A phenylalanine, flanked by an aspartate and a glycine on a strand, marks this site on a DUF3127 domain-containing protein from an unclassified Chryseobacterium. The binder is an antibody Fv. Every structure and outcome here is computed, and nothing has been measured.

Target: MKIRAKLFLYKEGRNKPFESGYRPLFDFGSTSLVSGRITLPLEKKLVYPGEEIKVEIDFISKGYFGKKLKVKEKILFSESKVPLGEIEIIEIL

Starting design: VH: QVQLQESGAELVRPGASVKLSCKASGYYFAGYAMNWVKQRPGQGLEWIGNIDPDDGTTNYNQKFKDKATLTVDKSSNTAYIQLSSPTSEDSAVYYCTRRGSVYSYWGQGTTLTVSA VL: DIQLTQSPALMSASPGEKVTMTCSASSSAYRIYWYQQKPRSSPKPWIYLGSRLISGVPARFSGSGSGTSYSLTISSMEAEDAATYYCQQSDSPPLTFGGGTKLELK

The predicted pose of the binder on its target:
């Protein structure tokens, strides 16, 4: 399941930038977190703390997962307990 | 847009089981956990628990484990809280809330009064 | 369980005054939320992650803090800001709320 989203990596988030293929955990407000792979635009190599960028995110998910997605919903992402950034869903692909 | 419509005020006698409802619209009901929050005057807000409407999985605050039962009816997009053996301590406003990791939507609250 | 203690329980402010209220956690918390509640109304999301304003919240509001100490500040009190404010943590079940700070217009 793919989406297009506006991603904001918090200034206080990761100590280092990330590149295409980054796989953080997403909190959709359900009982478990969901892993998703982030793909950056071709011209963008790294996303630094404090930056905002439009990305594609591919979730390895069950067939009903797409029904859980809502355009304009904001979702936190993290590597462990501390949130590192957020996305805003633009489009469900 | 997202709306949570709770059932009307209830007046019950001690011991008479009561079931309050929360009808959701404007989003995919099974996609988000439904949470319930109790508010008594002077007691603030207490989280009762939540339910995943997709598979019925519940998580309860231990304080409410023997008091509250959370259920859902996916066909009507409705969540329920049933209170067993009500006492005056259960008199409160009960809110349903659909919580995301950033924003939450709240029902208008249902006032429950338990009186002799 | 993470306990949240809000201070003061009750305060008042005149229009234009700076208002600051606090939320102390019994252990480190990262997912701190603030809600505004007016009489006979449900809580409204106001601030998330301790410092980030919910869309539509007036810019005179701000949140700060980390670890065990968080605060909500109104740079210049307006009449519509009279309400009860609650902090809440989502780091560890059970989800818990502070006792609230009631802010009255003086």
């Amino acid at each position: 399941m793919k989406i297009r989203a506006k991603l904001f990596l918090y200034k206080e988030g990761r100590n280092k930038p990330f590149e295409s293929g980054y796989r953080p955990l997403f909190d959709f407000g359900s009982t478990s977190l969901v892993s998703g792979r982030i793909t950056l635009p071709l011209e963008k190599k790294l996303v630094y703390p404090g930056e905002e960028i439009k990305v594609e995110i591919d979730f390895i998910s069950k067939g009903y997962f797409g029904k859980k997605l809502k355009v304009k919903e904001k979702i936190l992402f993290s590597e462990s307990k501390v949130p590192l950034g957020e996305i805003e869903i633009i489009e469900i692909l | 847009q997202v709306q949570l419509q709770e059932s009307g005020a209830e007046l019950v006698r001690p011991g008479a089981s009561v079931k309050l409802s929360c009808k959701a619209s404007g989003y995919y009901f099974a996609g988000y956990a439904m949470n319930w929050v109790k508010q008594r005057p002077g007691q603030g807000l207490e989280w009762i628990g939540n339910i995943d409407p997709d598979d019925g999985t519940t998580n309860y605050n231990q304080k409410f484990k023997d008091k509250a039962t959370l259920t859902v009816d996916k066909s009507s997009n409705t969540a329920y809280i049933q209170l067993s053996s009500p006492t005056s301590e259960d008199s409160a406003v009960y809110y349903c809330t659909r919580r995301g990791s950033v924003y939450s939507y709240w029902g208008q609250g249902t006032t429950l009064t338990v009186s002799a | 369980d993470i306990q949240l203690t809000q201070s003061p329980a009750l305060m008042s402010a005149s229009p234009g005054e700076k208002v600051t209220m606090t939320c102390s956690a019994s252990s480190s918390a990262y997912r701190i939320y603030w809600y505004q509640q007016k009489p006979r109304s449900s809580p409204k999301p106001w601030i998330y992650l301790g410092s980030r304003l919910i869309s539509g919240v007036p810019a005179r509001f701000s949140g700060s803090g980390s670890g065990t100490s968080y605060s909500l500040t109104i740079s210049s009190m307006e009449a519509e800001d009279a309400a009860t404010y609650y902090c809440q943590q989502s780091d560890s079940p059970p989800l818990t709320f502070g006792g609230g700070t009631k802010l009255e217009l003086k």

Binder residues are marked HC (heavy chain) or LC (light chain), and unmarked residues belong to the target. Numbering runs sequentially along each chain. Each variant is made from, and compared with, the incumbent, the best design so far.

Q: What do HC D52T, HC S101Y and LC Y33M do to the starting design?

A: The variant scores far below it. HC Ser101, in CDR-H3, sits against Asp27 and Leu76 and hydrogen-bonds to their backbones, while the other two original residues only graze the target. Tyrosine may be too large for the serine's niche, but the variant cannot be placed reliably enough to tell.

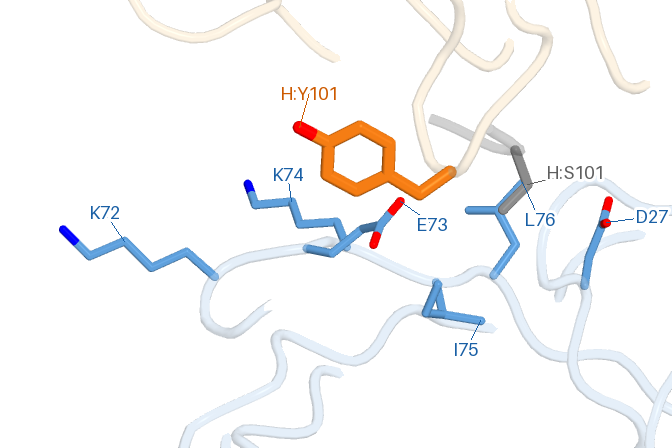
HC S101Y near Asp27, Lys74 and Leu76, with the old side chain gray, the new one orange and target residues blue. In every panel, a dashed line is a polar contact in that particular model; a bond that most other predictions lack is treated as absent in the text.

Q: How do HC Y27F and LC Y48G fare?

A: They score far below the incumbent, with no dependable pose. HC Tyr27 merely brushes Lys70, but the framework residue LC Tyr48 rests on Glu86 and hydrogen-bonds to it. Glycine has neither ring nor hydroxyl, making it the likelier cause.

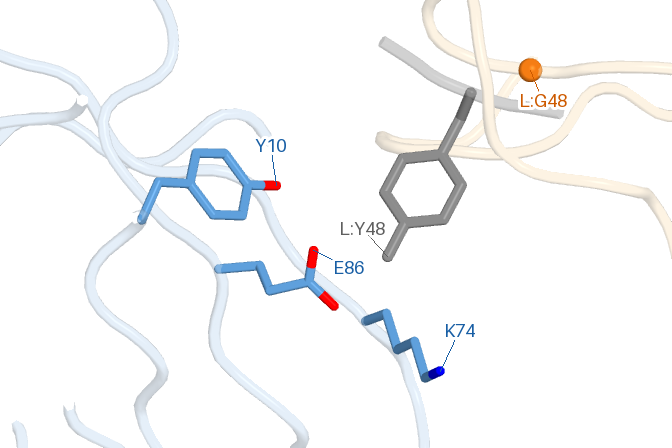
LC Y48G beside Tyr10, Lys74 and Glu86.

Q: What about HC R98K, HC V102F and LC R52K?

A: This set scores far below the incumbent. HC Arg98 originally forms a salt bridge with Glu73, LC Arg52 forms one with Glu12, and HC Val102 fits against Lys74 and Leu76. Lysine keeps the charge with a shorter reach, and phenylalanine adds bulk. Either could spoil the fit, though the new contacts are uncertain.

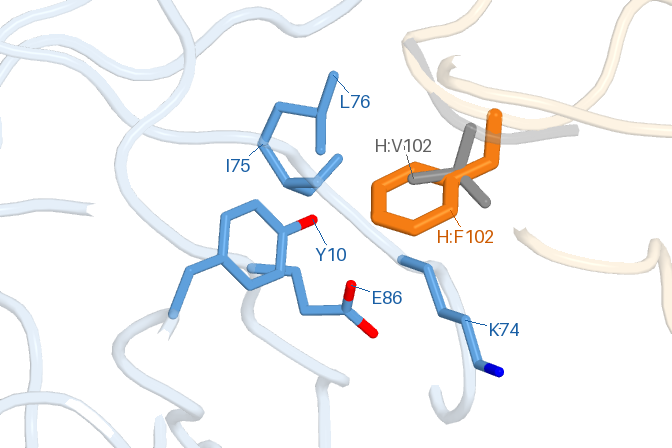
HC V102F among Tyr10, Lys74, Leu76 and Glu86.

Q: What follows from HC G31A, HC V102D and LC Y48I?

A: The result scores far below the incumbent and has no convincing placement. Aspartate brings a charge to where valine meets the nonpolar Leu76, and isoleucine cannot reproduce the tyrosine's hydrogen bond to Glu86. Both seem costlier than replacing HC Gly31, which hardly reaches Lys68.

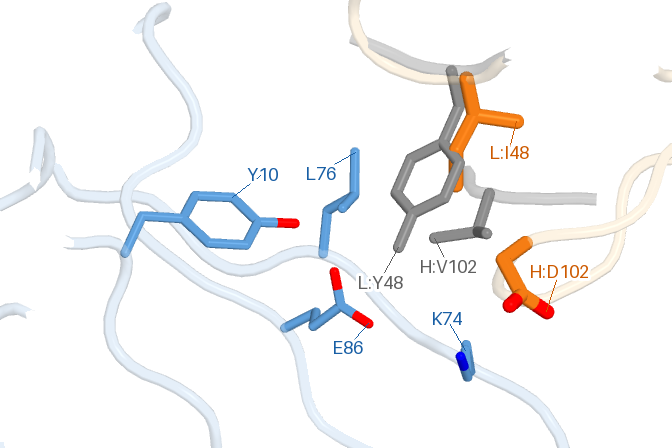
HC V102D and LC Y48I, overlaid on the earlier design's pose, near Lys74, Leu76 and Glu86.

Q: How does HC V102L do with LC L49D and LC R52D?

A: Together they score far below the incumbent. In CDR-L2, LC Leu49 nestles among Tyr10, Leu76 and Pro83, while LC Arg52 leans on Tyr10 and pairs with Glu12. No reliable complex emerges, plausibly because one aspartate would face a hydrophobic patch and the other a like charge.

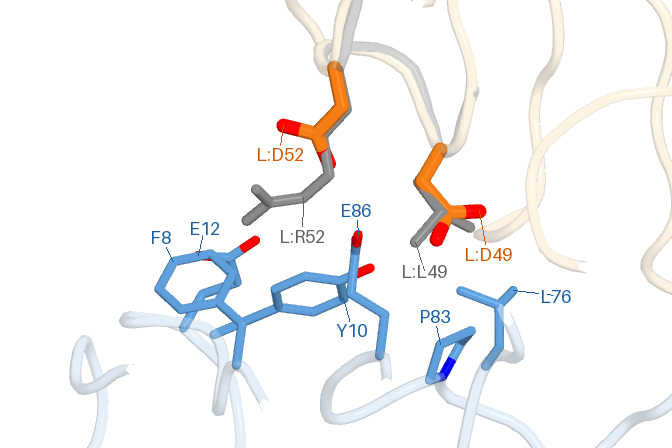
LC L49D and LC R52D, overlaid on the earlier design's pose, near Tyr10, Glu12, Leu76 and Pro83.

Q: What happens with HC G31Y and HC S101H?

A: The pair scores far below the incumbent, and its position on the target is unresolved. Rings replace both a glycine near Lys68 and the serine bonded to the backbones of Asp27 and Leu76. As with tyrosine earlier, crowding at HC 101 is a reasonable suspicion.

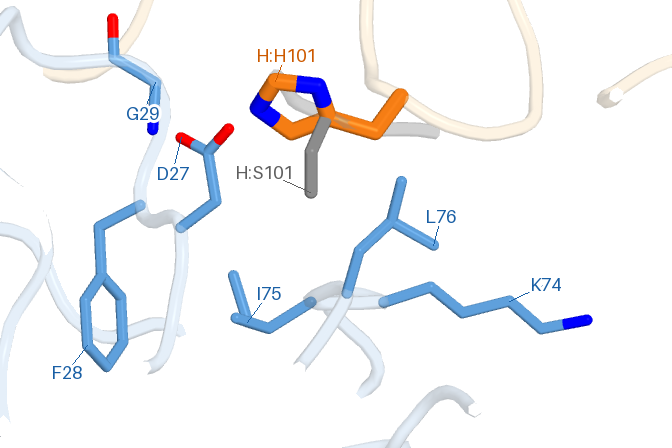
HC S101H near Asp27, Phe28 and Leu76.

Q: What do HC Y28D, HC G31I and HC Y32W do in CDR-H1?

A: They score above the incumbent and are carried forward. HC Gly31 and HC Tyr32 make only glancing contacts, whereas HC Ile31 lies against Phe28, Tyr64 and Leu69, and HC Trp32 against Phe28, Glu73 and Ile75. HC Asp28 trades the tyrosine's contacts with Lys67 and Lys68 for Tyr64. Elsewhere, HC Ala33 meets Ser30, HC Asp52 pairs with Lys62, and HC Asn59 hydrogen-bonds to Thr31. Burying nonpolar surface around Phe28 probably helps, though no mutation is tested alone.

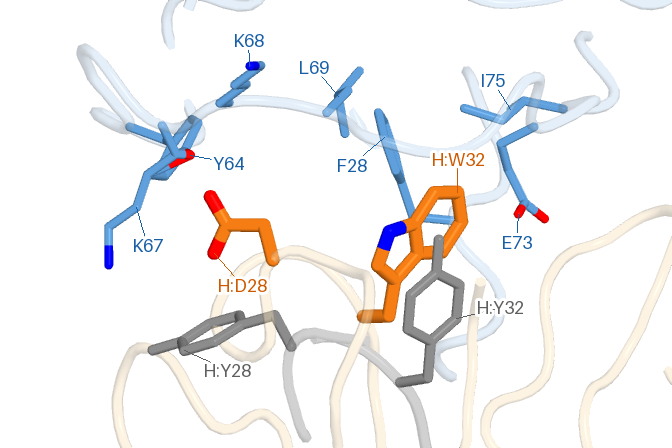
HC Y32W and HC Y28D with Phe28, Tyr64, Lys68, Glu73 and Ile75.

Q: How do HC N35A, LC Y48H and LC D91S compare?

A: They score far below the new incumbent. LC His48 only skims Glu86, losing the tyrosine's hydrogen bond, and neither of the other new residues holds a contact. HC Arg99 gains a bond to the Gly29 backbone, while HC Ile31 leaves Tyr64. Histidine may be too short to stand in for tyrosine.

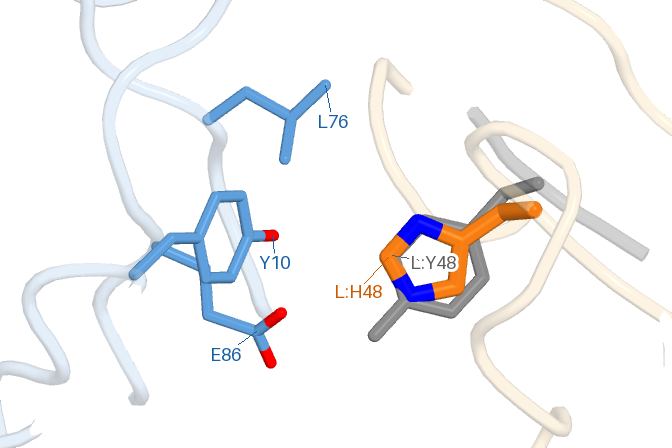
LC Y48H near Tyr10, Leu76 and Glu86.

Q: What comes of HC A33Q, HC S101H and LC R31Y?

A: This variant scores far below the incumbent, without a trustworthy pose. LC Arg31 forms a salt bridge with Asp27, hydrogen-bonds to Ser78 and rests on Pro83, and tyrosine cannot supply its charge. The other mutations enlarge small residues already touching the target, so the blame may be shared.

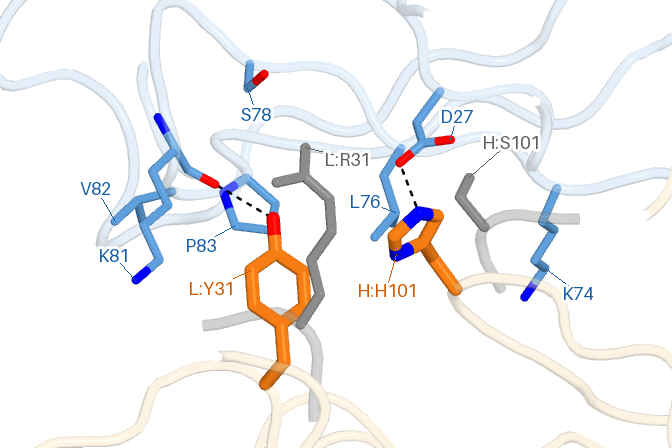
HC S101H and LC R31Y around Asp27, Leu76, Ser78 and Pro83.

Q: And HC N50S with LC Y33G and LC D91I?

A: The combination scores below the incumbent. HC Ser50 grazes Gly29, Ser30 and Thr31 as the asparagine does, LC Gly33 loses a faint touch on Leu76, and LC 91 stays unengaged. HC Ile31 and HC Ala33 even gain interactions, so the contacts do not explain the drop.

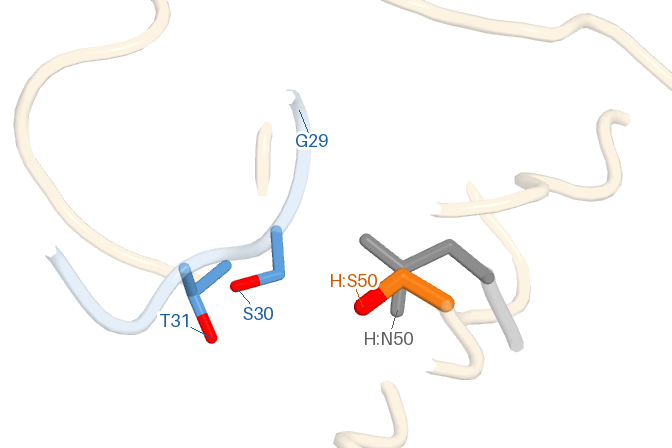
HC N50S beside Gly29, Ser30 and Thr31.

Q: What do LC D91E and LC P93K do in CDR-L3?

A: They score about level with the incumbent, which stays. The longer LC Glu91 reaches Lys81, but LC Lys93 retains little of the proline's contact with Thr31. HC Asn59 also lets go of Thr31, and HC Ile31 of Tyr64. Gains and losses may cancel.

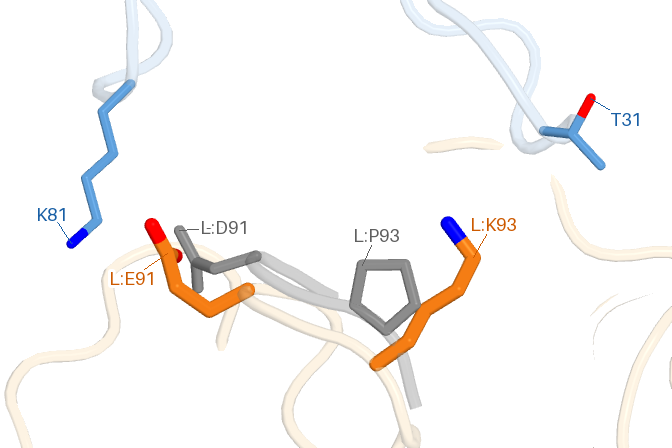
LC P93K and LC D91E with Thr31 and Lys81.

Q: Where do HC I31Y, HC W32F and LC L49W land?

A: They score far below the incumbent. The original heavy-chain pair covers Phe28, and LC Leu49 fits among Tyr10, Leu76 and Pro83. The replacements all offer nonpolar surface yet yield no settled pose, suggesting that shape matters as well as hydrophobicity.

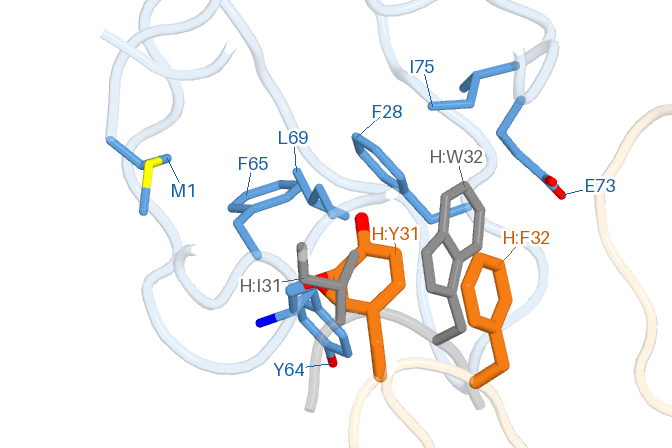
HC I31Y and HC W32F around Phe28, Tyr64, Leu69 and Ile75.

Q: What is the effect of HC A30T, HC R99Q and LC P93L?

A: The variant scores above the incumbent and replaces it. Little changes locally: HC Thr30 holds no contact, HC Gln99 still hovers by Phe28 and Gly29, and LC Leu93 meets Thr31 as proline does. Elsewhere, Ser30 gains a hydrogen bond with HC Asn35 and contact with LC Leu95, and HC Tyr103 settles on Lys74. HC Ile31 parts from Tyr64, HC Ala33 from Ser30, and HC Asp52 from Lys62. The benefit may come from this broader resettling.

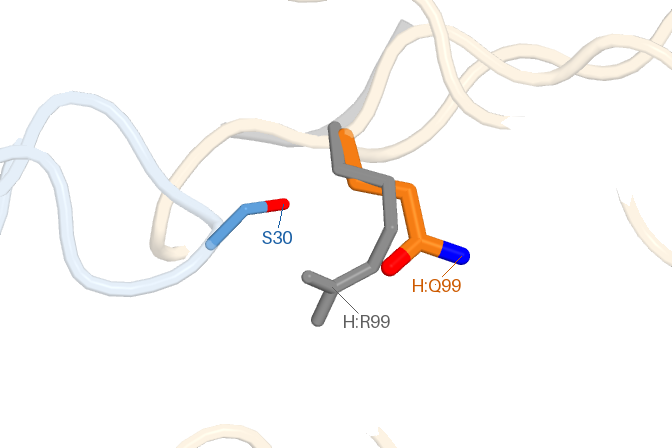
HC R99Q next to Ser30.

Q: How do HC I31W and HC Y103I perform?

A: They score below the incumbent. HC Ile31 now touches Phe28 and Phe65, while tryptophan reaches Phe28, Tyr64 and Leu69. HC Ile103 loses the tyrosine's contact with Lys74, and LC Leu95 leaves Ser30. Those losses may outweigh anything the larger ring offers.

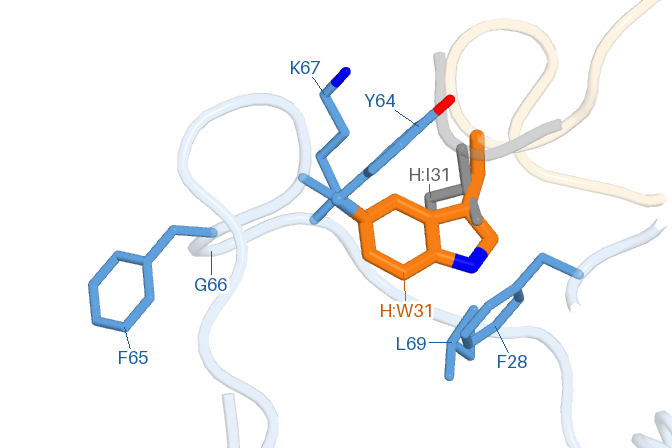
HC I31W among Phe28, Tyr64, Phe65 and Leu69.

Q: What about HC I31M, HC Q99H and HC G100D?

A: These score far below the incumbent. Methionine abandons Phe28 and Phe65 for Lys67, Lys68 and Leu69, and HC Tyr103 comes off Lys74. HC 99 and HC 100 remain in faint contact with Phe28 and Gly29. Uncovering the aromatic residues could be costly, as could putting a charged side chain at a flexible glycine.

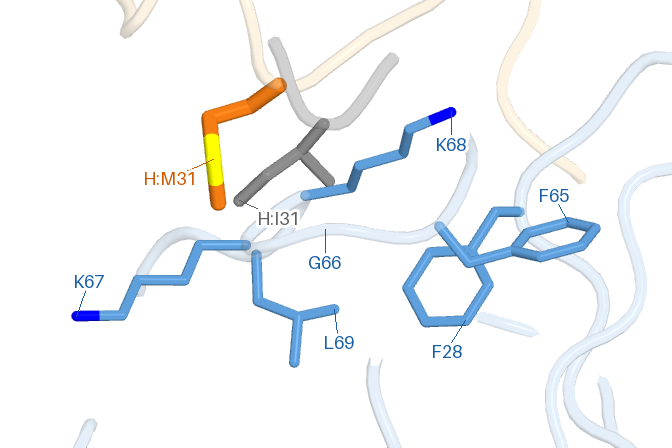
HC I31M with Phe28, Phe65, Lys67, Lys68 and Leu69.

Q: What results from HC D54E and LC S51K?

A: The pair scores above the incumbent, and both are kept. HC Asp54, bonded to Tyr64 at the start, has no stable contact by now, and neither does glutamate. LC Lys51 just reaches Glu12, which serine does not, perhaps adding some charge attraction. HC Ile31 regains Tyr64 and LC Ser90 bonds to the Ser30 backbone, so the effect may be largely indirect.

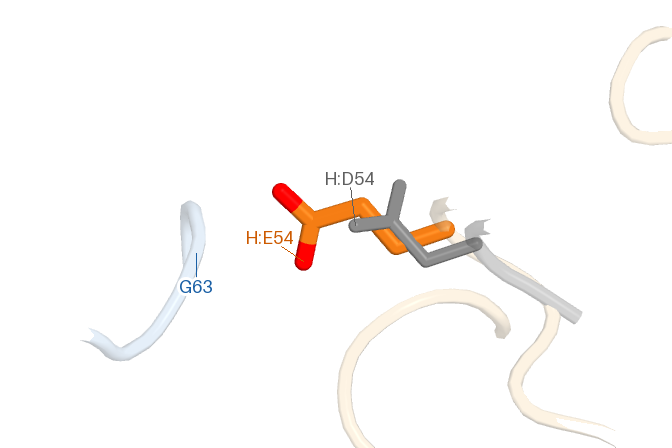
HC D54E near Gly63.

Q: How do HC G100L and LC L49T turn out?

A: They score far below the incumbent. HC Leu100 meets Glu73, whereas glycine lies lightly by Phe28 and Gly29. LC Thr49 keeps Leu76 and Pro83 but loses Tyr10. HC Asp28 and HC Ile31 leave Phe65 and Phe28 respectively and pick up Lys68, while HC Val2 loses Val71. The added bulk may displace the heavy chain, and threonine may underfill its patch.

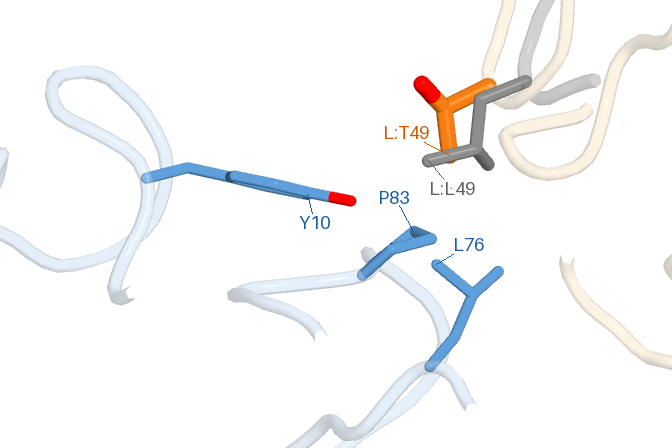
LC L49T against Tyr10, Leu76 and Pro83.

Q: Which design is best overall?

A: It carries Y28D, A30T, G31I, Y32W, D54E and R99Q on HC, with S51K and P93L on LC. It scores far above the start, and its interface is predicted with confidence.

Final design: VH: QVQLQESGAELVRPGASVKLSCKASGYDFTIWAMNWVKQRPGQGLEWIGNIDPEDGTTNYNQKFKDKATLTVDKSSNTAYIQLSSPTSEDSAVYYCTRQGSVYSYWGQGTTLTVSA VL: DIQLTQSPALMSASPGEKVTMTCSASSSAYRIYWYQQKPRSSPKPWIYLGKRLISGVPARFSGSGSGTSYSLTISSMEAEDAATYYCQQSDSLPLTFGGGTKLELK

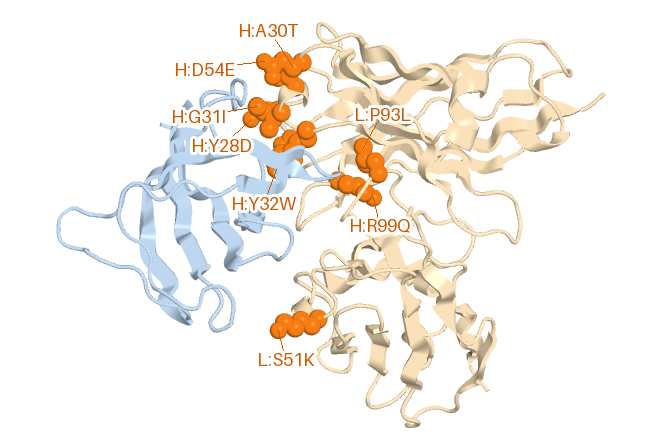
The whole final complex, with the target pale blue, the binder pale orange and side chains that differ from the start as orange spheres.

Q: What does this target want from a binder?

A: The predictions favor well-fitted nonpolar side chains on two patches. HC Ile31 and HC Trp32 cover Phe28, with the isoleucine also lying along the loop from Lys62 to Phe65. HC Val102 and LC Leu49 cover Leu76, with the leucine extending to Tyr10 and Pro83.

Around these, they favor a small hydrogen-bonding serine at HC 101, arginines at HC 98 and LC 31 for Glu73 and Asp27, and tyrosines at LC 48 for Glu86 and HC 103 for Lys74. HC Asp28 pairs with Lys70, while HC Asn35 and LC Ser90, LC Leu93 and LC Leu95 hold the loop at Ser30 and Thr31.

Because mutations always come in groups, the warnings are inferences. The predictions disfavor rings at HC 101, replacing HC Gly100, HC Val102, LC Tyr48 or LC Leu49, exchanging HC Ile31 for a longer or aromatic side chain, and placing acidic residues against the Leu76 patch.